# Designing a minibinder against an AbiEii/AbiGii family protein

A tyrosine sits on a helix of our target, near a hydrophobic patch and a pair of glycines. The target is an AbiEii/AbiGii toxin family nucleotidyl transferase from Sphingomonadales, possibly just one domain of it. The binder has 69 residues and two helices. Every structure and binding outcome here is computed, not measured.

Target: MIAMAFLDTYRQQVALLIRVLPFVAEERVFALKGGTAINLFVRDLPRLSVDIDLTYLPVEDRAASLAAIDAAMLRIAKRIEKGIRGARVHASRSAGENIVTKLIVRADEVQIKIEV

Starting binder: DKKEKIMFLMRIFFEEIAKKAAKAAKEYVERKRKNKKDDDEDEEEEYEKYYDKILEEAEKIFDEIMELL

Here is the predicted structure of the unmutated complex.
């Protein structure tokens, strides 16, 4: 019983990941953080979540880095909403800097959190 | 017990799938940039190859885990 519900949700999670990753990969300013940058979590069964942790690669002053991060995250969000039917993206801004540092992509019973 | 073991194994194998998917996504994007073809149909075909390859591997791993149980 649990295996059947989890199987459906797992398949949905993998499909969402596969569809999201190209949009993230298009932003050359980011790299995945370390060897375990993409992790699967169980929220409330059958709900699943994946965290994608990004590192900003260019060495720049803080203001330039924050502006580039904000722009890249907004591009990712827009591409996801236009390119993935049924997906919704919520963008979270840092309180002090007012730039986008987190995206939550939701579809059906699964979600992906993208953070810098 | 079996429920917890299934989830543990699937998390471990998900990390492998995710690494492969991240690598494949980067290769797909880089190939798209180098390809001078601007035909939407060619791009859609390359995307489907990327998508199907990773999904197929994910399904294979899931089936192998379920056979152990």
């Amino acid at each position: 019983m649990i295996a059947m519900a989890f199987l459906d949700t797992y398949r949905q999670q993998v499909a969402l990941l596969i569809r999201v990753l190209p949009f993230v990969a298009e932003e050359r300013v980011f790299a995945l953080k370390g060897g375990t940058a993409i992790n699967l979590f169980v929220r409330d069964l059958p709900r699943l979540s994946v965290d994608i942790d990004l590192t900003y690669l260019p060495v720049e002053d803080r203001a330039a880095s924050l502006a580039a991060i904000d722009a890249a995250m907004l591009r990712i969000a827009k591409r996801i909403e236009k390119g993935i039917r049924g997906a919704r993206v919520h963008a979270s801004r840092s309180a002090g800097e007012n730039i986008v540092t987190k995206l939550i992509v939701r579809a059906d019973e699964v979600q992906i959190k993208i953070e810098v | 017990d079996k429920k917890e073991k299934i989830m543990f194994l699937m998390r471990i194998f998900f990390e492998e799938i995710a690494k492969k998917a991240a690598k494949a996504a980067k290769e797909y994007v880089e190939r798209k940039r180098k390809n001078k073809k601007d035909d939407d149909e060619d791009e859609e075909e390359e995307y489907e190859k990327y998508y199907d390859k990773i999904l197929e591997e994910a399904e294979k791993i899931f089936d192998e885990i379920m056979e152990l149980l």

Each trial mutates the reference, the best binder so far. Mutations are dropped unless the variant becomes the new reference.

## The glycine pair and the binder's second helix

Problem 1. Binder Ala18 rests on target Ile38, while loop residue Asp38 of the binder has no lasting contact. Would you expect A18T/D38K to help engagement?

Solution. Yes, it should, and this becomes the reference. The binder shifts, and its Thr18 settles against target Gly34 and Gly35, whose lack of side chains may leave room for it. Binder Lys38 stays clear, so threonine is the likelier contributor.

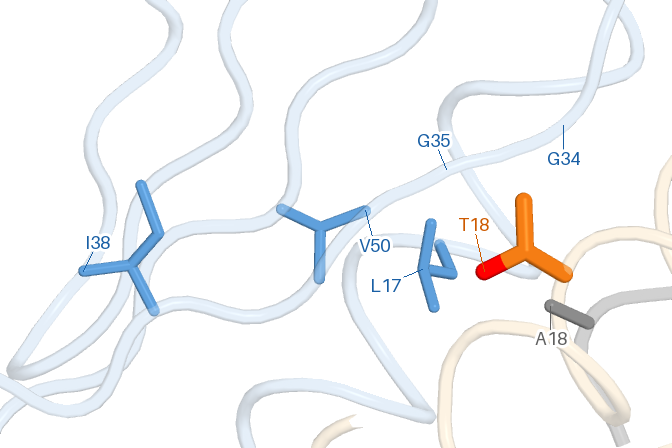
A18T near target Gly34, Gly35 and Ile38, with the old side chain gray, the new one orange and target residues blue. The close-ups each come from a single predicted structure, whose polar contacts are dashed; a bond that most other predictions lack is treated as absent in the text.

Problem 2. Binder Ala22 touches target Leu32, Ala58 meets target Val14 and makes a backbone hydrogen bond to Tyr10, and Glu59 pairs with target Arg11. Does A22I/A58L/E59D compromise binding?

Solution. Yes, severely, in the prediction. Ile22 meets target Leu21, Asp59 keeps the salt bridge, and Leu58 lies against target Arg11 and Val14. Leucine may crowd that helix, though no mutation is isolated.

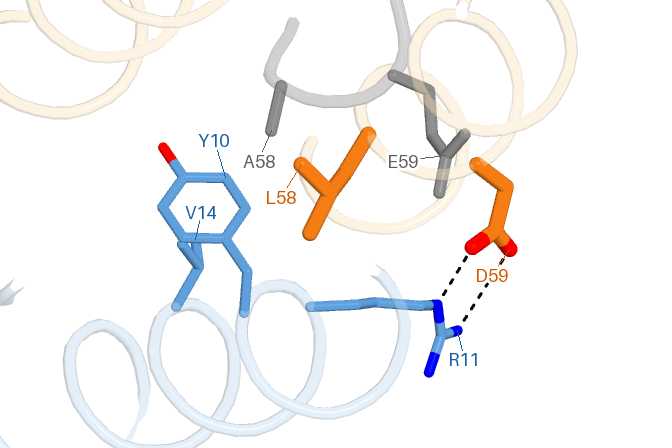
A58L/E59D beside target Tyr10, Arg11 and Val14.

Problem 3. Binder Tyr47 grazes target Ile18 and Arg19, while Ala58 and Glu59 face target Tyr10, Val14 and Arg11. Could Y47N/A58G/E59M cost some grip?

Solution. Yes, the predicted grip loosens greatly, and no reliable pose emerges. Glycine can destabilise a helix, and methionine cannot form a salt bridge.

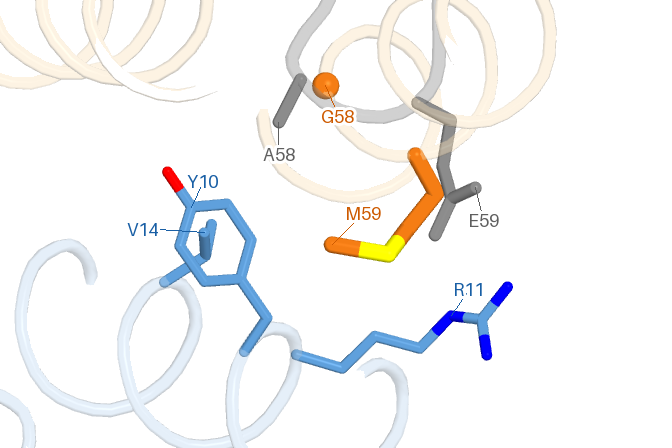
E59M/A58G beside target Tyr10, Arg11 and Val14.

## The binder's first helix and its neighbours

Problem 4. Binder Phe14 nestles among target residues including Tyr10, Val14, Leu17 and Val50, and Ile54 touches target Ile18. How would you characterise the outcome of F14H/I54L?

Solution. Predicted binding is badly impaired, with no dependable pose. Both mutations alter hydrophobic contacts, and either could be responsible.

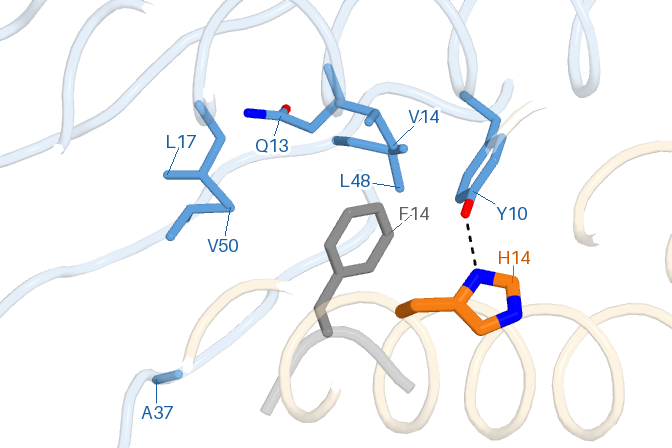
F14H among target Tyr10, Val14, Leu17 and Val50.

Problem 5. Binder Glu15 skims target Gly35 and Thr36, and Ala21 skims target Leu21. Is E15L/A21Y stronger or weaker than the reference?

Solution. Much weaker, by prediction, and its placement is uncertain. Tyrosine may not fit where alanine did.

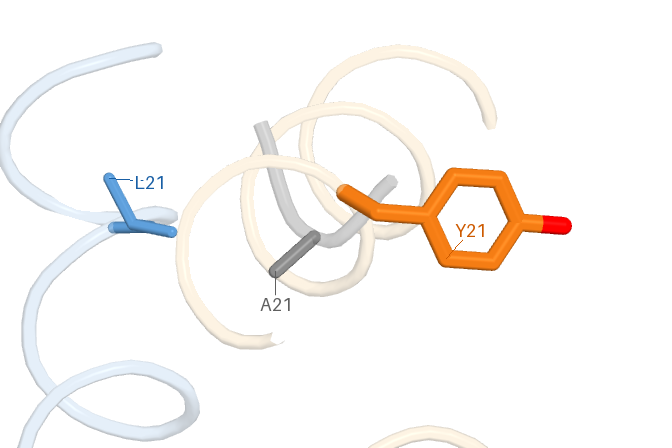
A21Y near target Leu21, with the variant overlaid on the reference pose.

Problem 6. Binder Tyr28 rests on target Pro22, Tyr47 brushes target Ile18 and Arg19, and Ala58 meets target Tyr10 and Val14. Should Y28V/Y47F/A58G help engagement?

Solution. No, it should hinder it greatly, and no convincing complex forms. Glycine at 58 is again a suspect, as is the lost ring at 28.

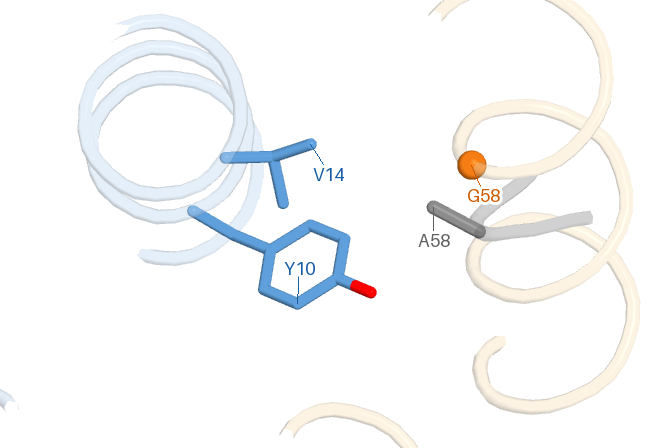
A58G beside target Tyr10 and Val14.

Problem 7. Binder Phe14 fills the pocket by target Tyr10, Arg33 contacts target Arg28 and the Glu26 backbone, and Tyr47 skims target Ile18. Does F14V/R33Y/Y47M compromise binding?

Solution. Yes, modelled binding suffers. In a shifted pose, Tyr33 hydrogen-bonds to target Glu26 and Met47 meets target Pro22. Binder Val14 reaches only target Gln13 and Ile38, suggesting it is too small for the pocket.

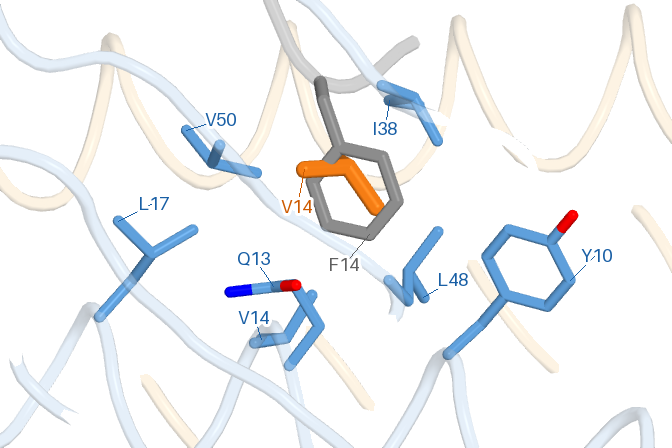
F14V among target Tyr10, Gln13, Val14 and Ile38.

Problem 8. Binder Arg11 grazes target Thr36 and Ala37, Phe14 occupies the pocket, and Glu30 pairs with target Arg28. Could R11M/F14D/E30L cost some grip?

Solution. Yes, the computed grip loosens sharply, leaving no trustworthy pose. Putting a charge in a largely hydrophobic pocket is probably costly.

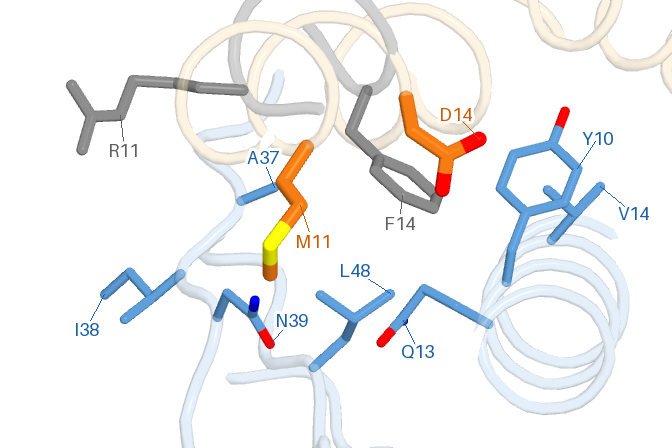
F14D/R11M near target Tyr10, Val14 and Ala37, with the variant overlaid on the reference pose.

Problem 9. Binder Glu15 lies lightly against target Gly35 and Thr36, and Glu30 forms a salt bridge with target Arg28. What is the outcome of E15Q/E30Q?

Solution. Predicted binding is essentially unchanged. Gln15 still grazes target Thr36, while Gln30 loses contact, so that bridge seems dispensable.

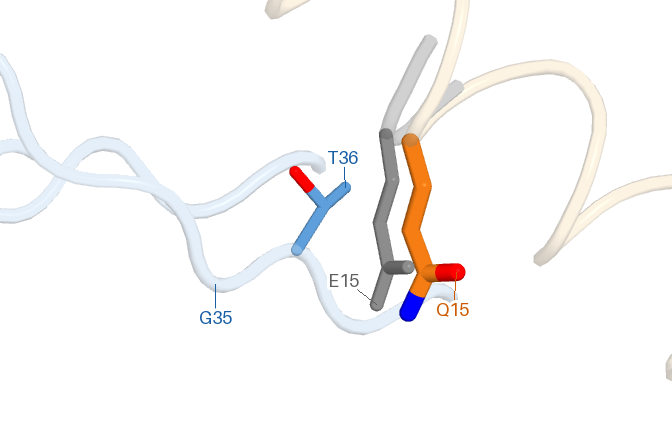
E15Q beside target Gly35 and Thr36.

## Around target Ile18 and the glycine pair

Problem 10. Binder Phe13, Ala22 and Tyr51 touch target Tyr10, Leu32 and Ile18, respectively. Is F13Y/A22S/Y51W stronger or weaker than the reference?

Solution. Far weaker, the prediction says. Tyr13 adds target Val14 and Trp51 adds target Arg19, but the binder shifts and Ser22 hardly reaches the target. Polar serine may suit the nearby leucines poorly.

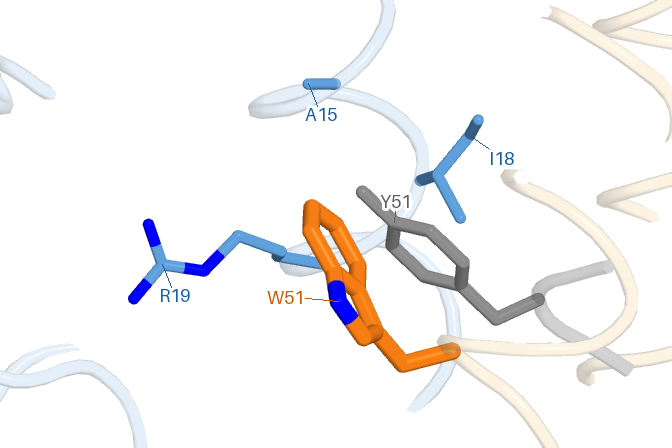
Y51W beside target Ala15, Ile18 and Arg19.

Problem 11. Binder Tyr50 covers target Ile18 and Pro22 and hydrogen-bonds to the Ile18 backbone, while Tyr51 also touches that isoleucine. Would you expect Y50T/Y51Q to help engagement?

Solution. No, it should hinder it. Gln51 still meets target Ile18, but Thr50 loses contact, probably because it is too short.

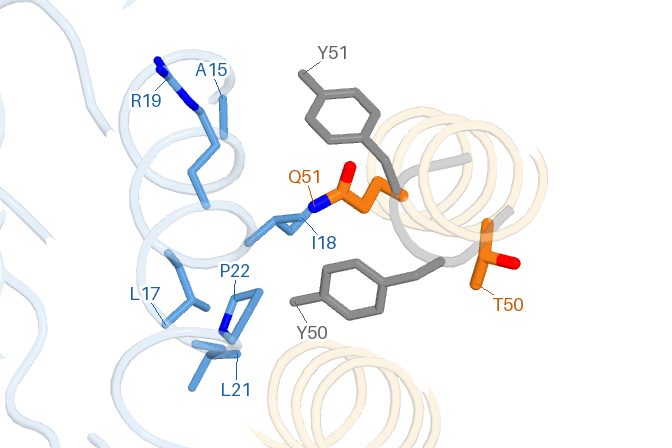
Y50T/Y51Q near target Ile18, Arg19 and Pro22.

Problem 12. Binder Glu15 borders target Gly35 and Thr36, and Glu30 pairs with target Arg28. Does E15K/E30Y compromise binding?

Solution. No, predicted binding stays about level. Lys15 skims target Gly35 and Tyr30 makes no lasting contact. Neither negative charge appears necessary.

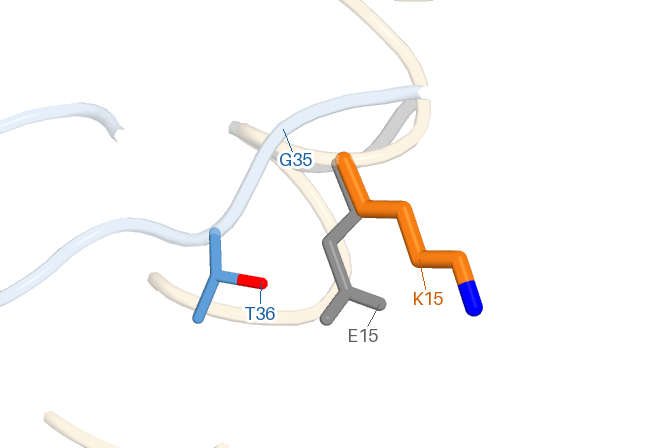
E15K beside target Gly35 and Thr36.

Problem 13. Binder Thr18 sits on target Gly34 and Gly35, and Glu59 pairs with target Arg11. Could T18L/E59Y cost some grip?

Solution. Yes, the modelled grip loosens. Leu18 touches target Leu17, Gly35 and Ile52, while Tyr59 rests on target Arg11 and hydrogen-bonds to it. Either leucine's bulk or the lost charge could be the cause.

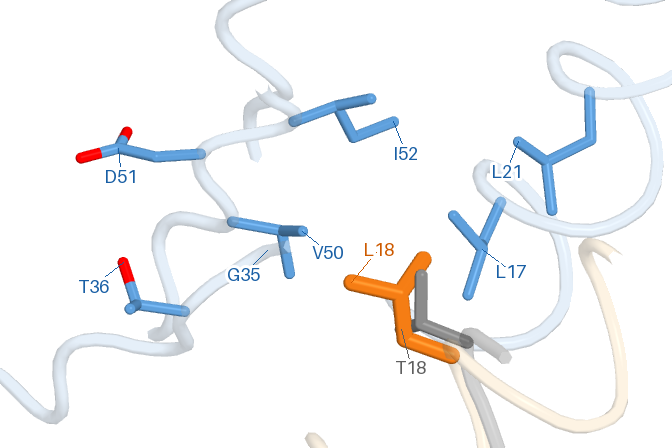
T18L among target Leu17, Gly35 and Ile52.

Problem 14. Binder Lys3 touches target Phe41, Tyr50 covers target Ile18 and Pro22, and Ile54 also meets that isoleucine. How would you characterise K3Y/Y50P/I54Y?

Solution. Predicted binding is greatly impaired. The pose moves, Pro50 loses contact, Tyr54 only grazes target Ile18, and Tyr3 skims the target's N-terminus. Proline probably also distorts the binder's helix.

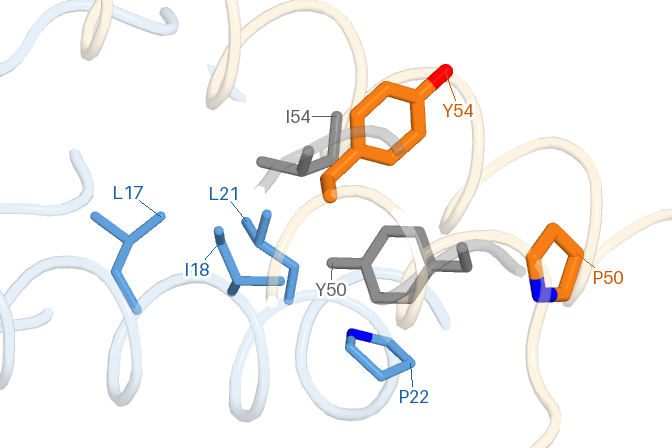
Y50P/I54Y near target Ile18, Leu21 and Pro22.

## Beside target Tyr10

Problem 15. Binder Met10 touches target Phe6 and Tyr10, Tyr51 touches target Ile18, and Glu59 pairs with target Arg11. Is M10F/Y51A/E59Q stronger or weaker than the reference?

Solution. Much weaker, as computed. Phe10 keeps methionine's partners, but Ala51 scarcely reaches target Ile18, and Gln59 offers target Arg11 only a hydrogen bond. Lost packing and charge may both matter.

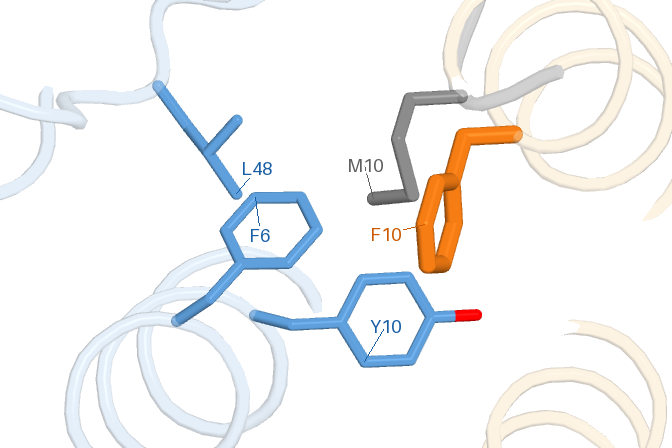
M10F beside target Phe6, Tyr10 and Leu48.

Problem 16. Binder Phe14 fills the pocket, Tyr50 hydrogen-bonds to the backbone of target Ile18, and Ala58 meets target Tyr10 and Val14. Should F14H/Y50F/A58L help engagement?

Solution. No, it should hinder it considerably. In a shifted pose, His14 hydrogen-bonds to target Tyr10 and Thr36, Phe50 loses contact, and Leu58 meets target Arg11 and Val14. The missing hydroxyl at 50 and extra bulk at 58 are plausible causes.

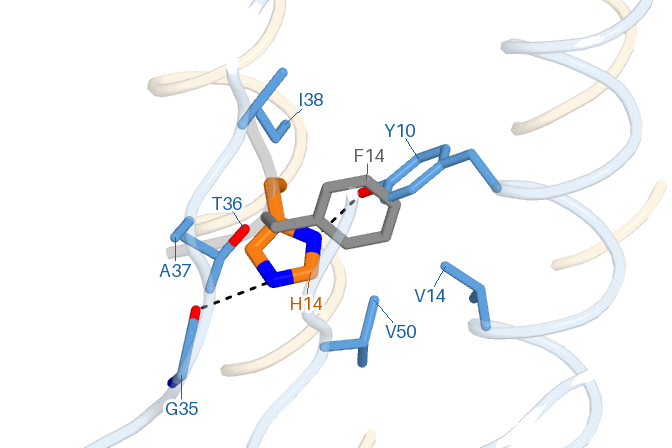
F14H among target Tyr10, Thr36, Ile38 and Val50.

Problem 17. Binder Lys3 touches target Phe41, Phe14 sits between target Tyr10 and Val50, and Ala22 touches target Leu32. Does K3E/F14H/A22I compromise binding?

Solution. It doesn't; predicted binding strengthens, and this becomes the reference. Glu3 hydrogen-bonds to the backbone of target Met1, and Ile22 fits against target Leu21, Leu32 and Lys33. His14 keeps a ring in the pocket while hydrogen-bonding to target Tyr10 and the Gly35 backbone. No mutation earns sole credit, but the earlier setbacks with F14H and A22I may reflect their companions.

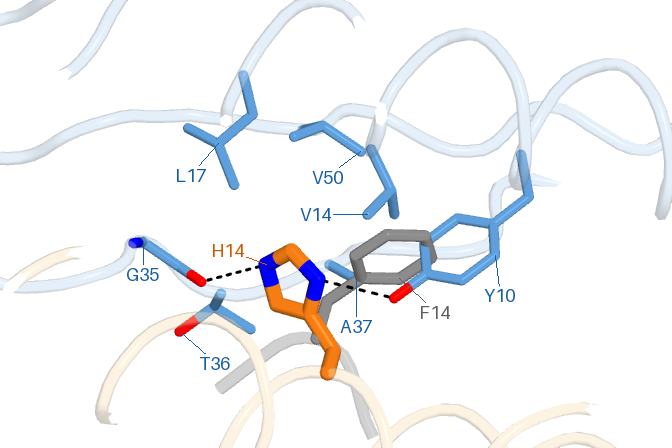
F14H among target Tyr10, Gly35, Ala37 and Val50.

Problem 18. Binder Met7 touches target Ile2, and His14 bonds to target Tyr10 and Gly35. Could M7S/H14D cost some grip?

Solution. Yes, the predicted grip loosens. Ser7 loses contact, and Asp14 hydrogen-bonds to target Thr36 but no longer reaches Tyr10 or Val50. The pocket seems to prefer a ring.

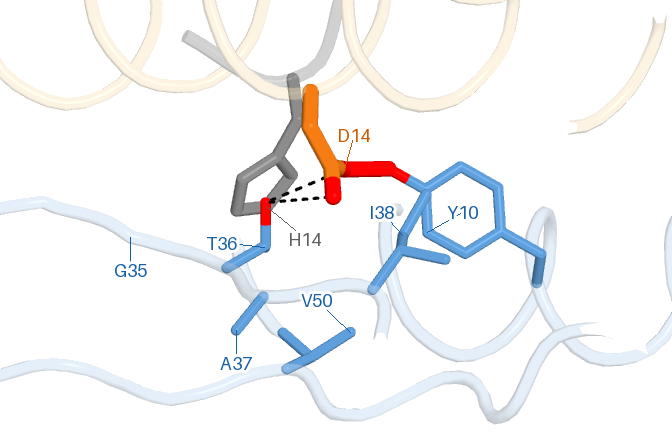
H14D near target Tyr10, Thr36 and Val50.

## The whole interface

The best design comes from trial 17 and carries K3E/F14H/A18T/A22I/D38K. It is predicted to bind far better than the start, with a confidently modelled interface.

Final binder: DKEEKIMFLMRIFHEEITKKAIKAAKEYVERKRKNKKKDDEDEEEEYEKYYDKILEEAEKIFDEIMELL

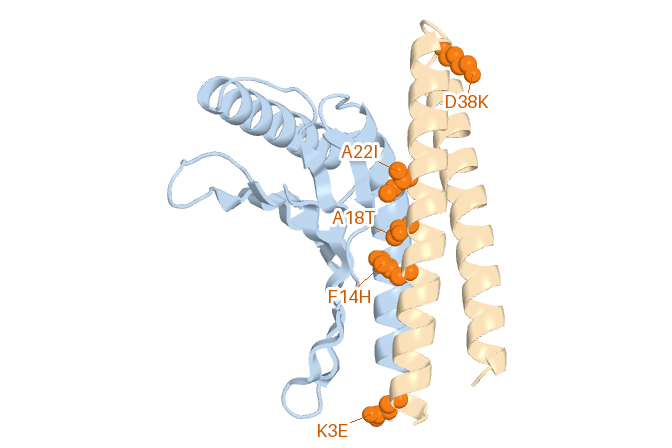
The final complex, with the target pale blue, the binder pale orange and side chains that differ from the start as orange spheres.

On the binder's first helix, the predictions favor a ring at 14 beside target Tyr10, with histidine in the best combination. They also favor compact threonine at 18 against target Gly34 and a hydrophobic side chain at 22 against target Leu21 and Leu32. On the second helix, they favor keeping Tyr50, Tyr51 and Ile54 around target Ile18, small Ala58, and Glu59 opposite target Arg11. Binder positions 15 and 30 tolerate several polar replacements.

The predictions disfavor valine or aspartate at binder position 14, glycine or leucine at 58, tyrosine at 21, and replacing Tyr50. Because the mutations always come in groups, each of these preferences remains an inference.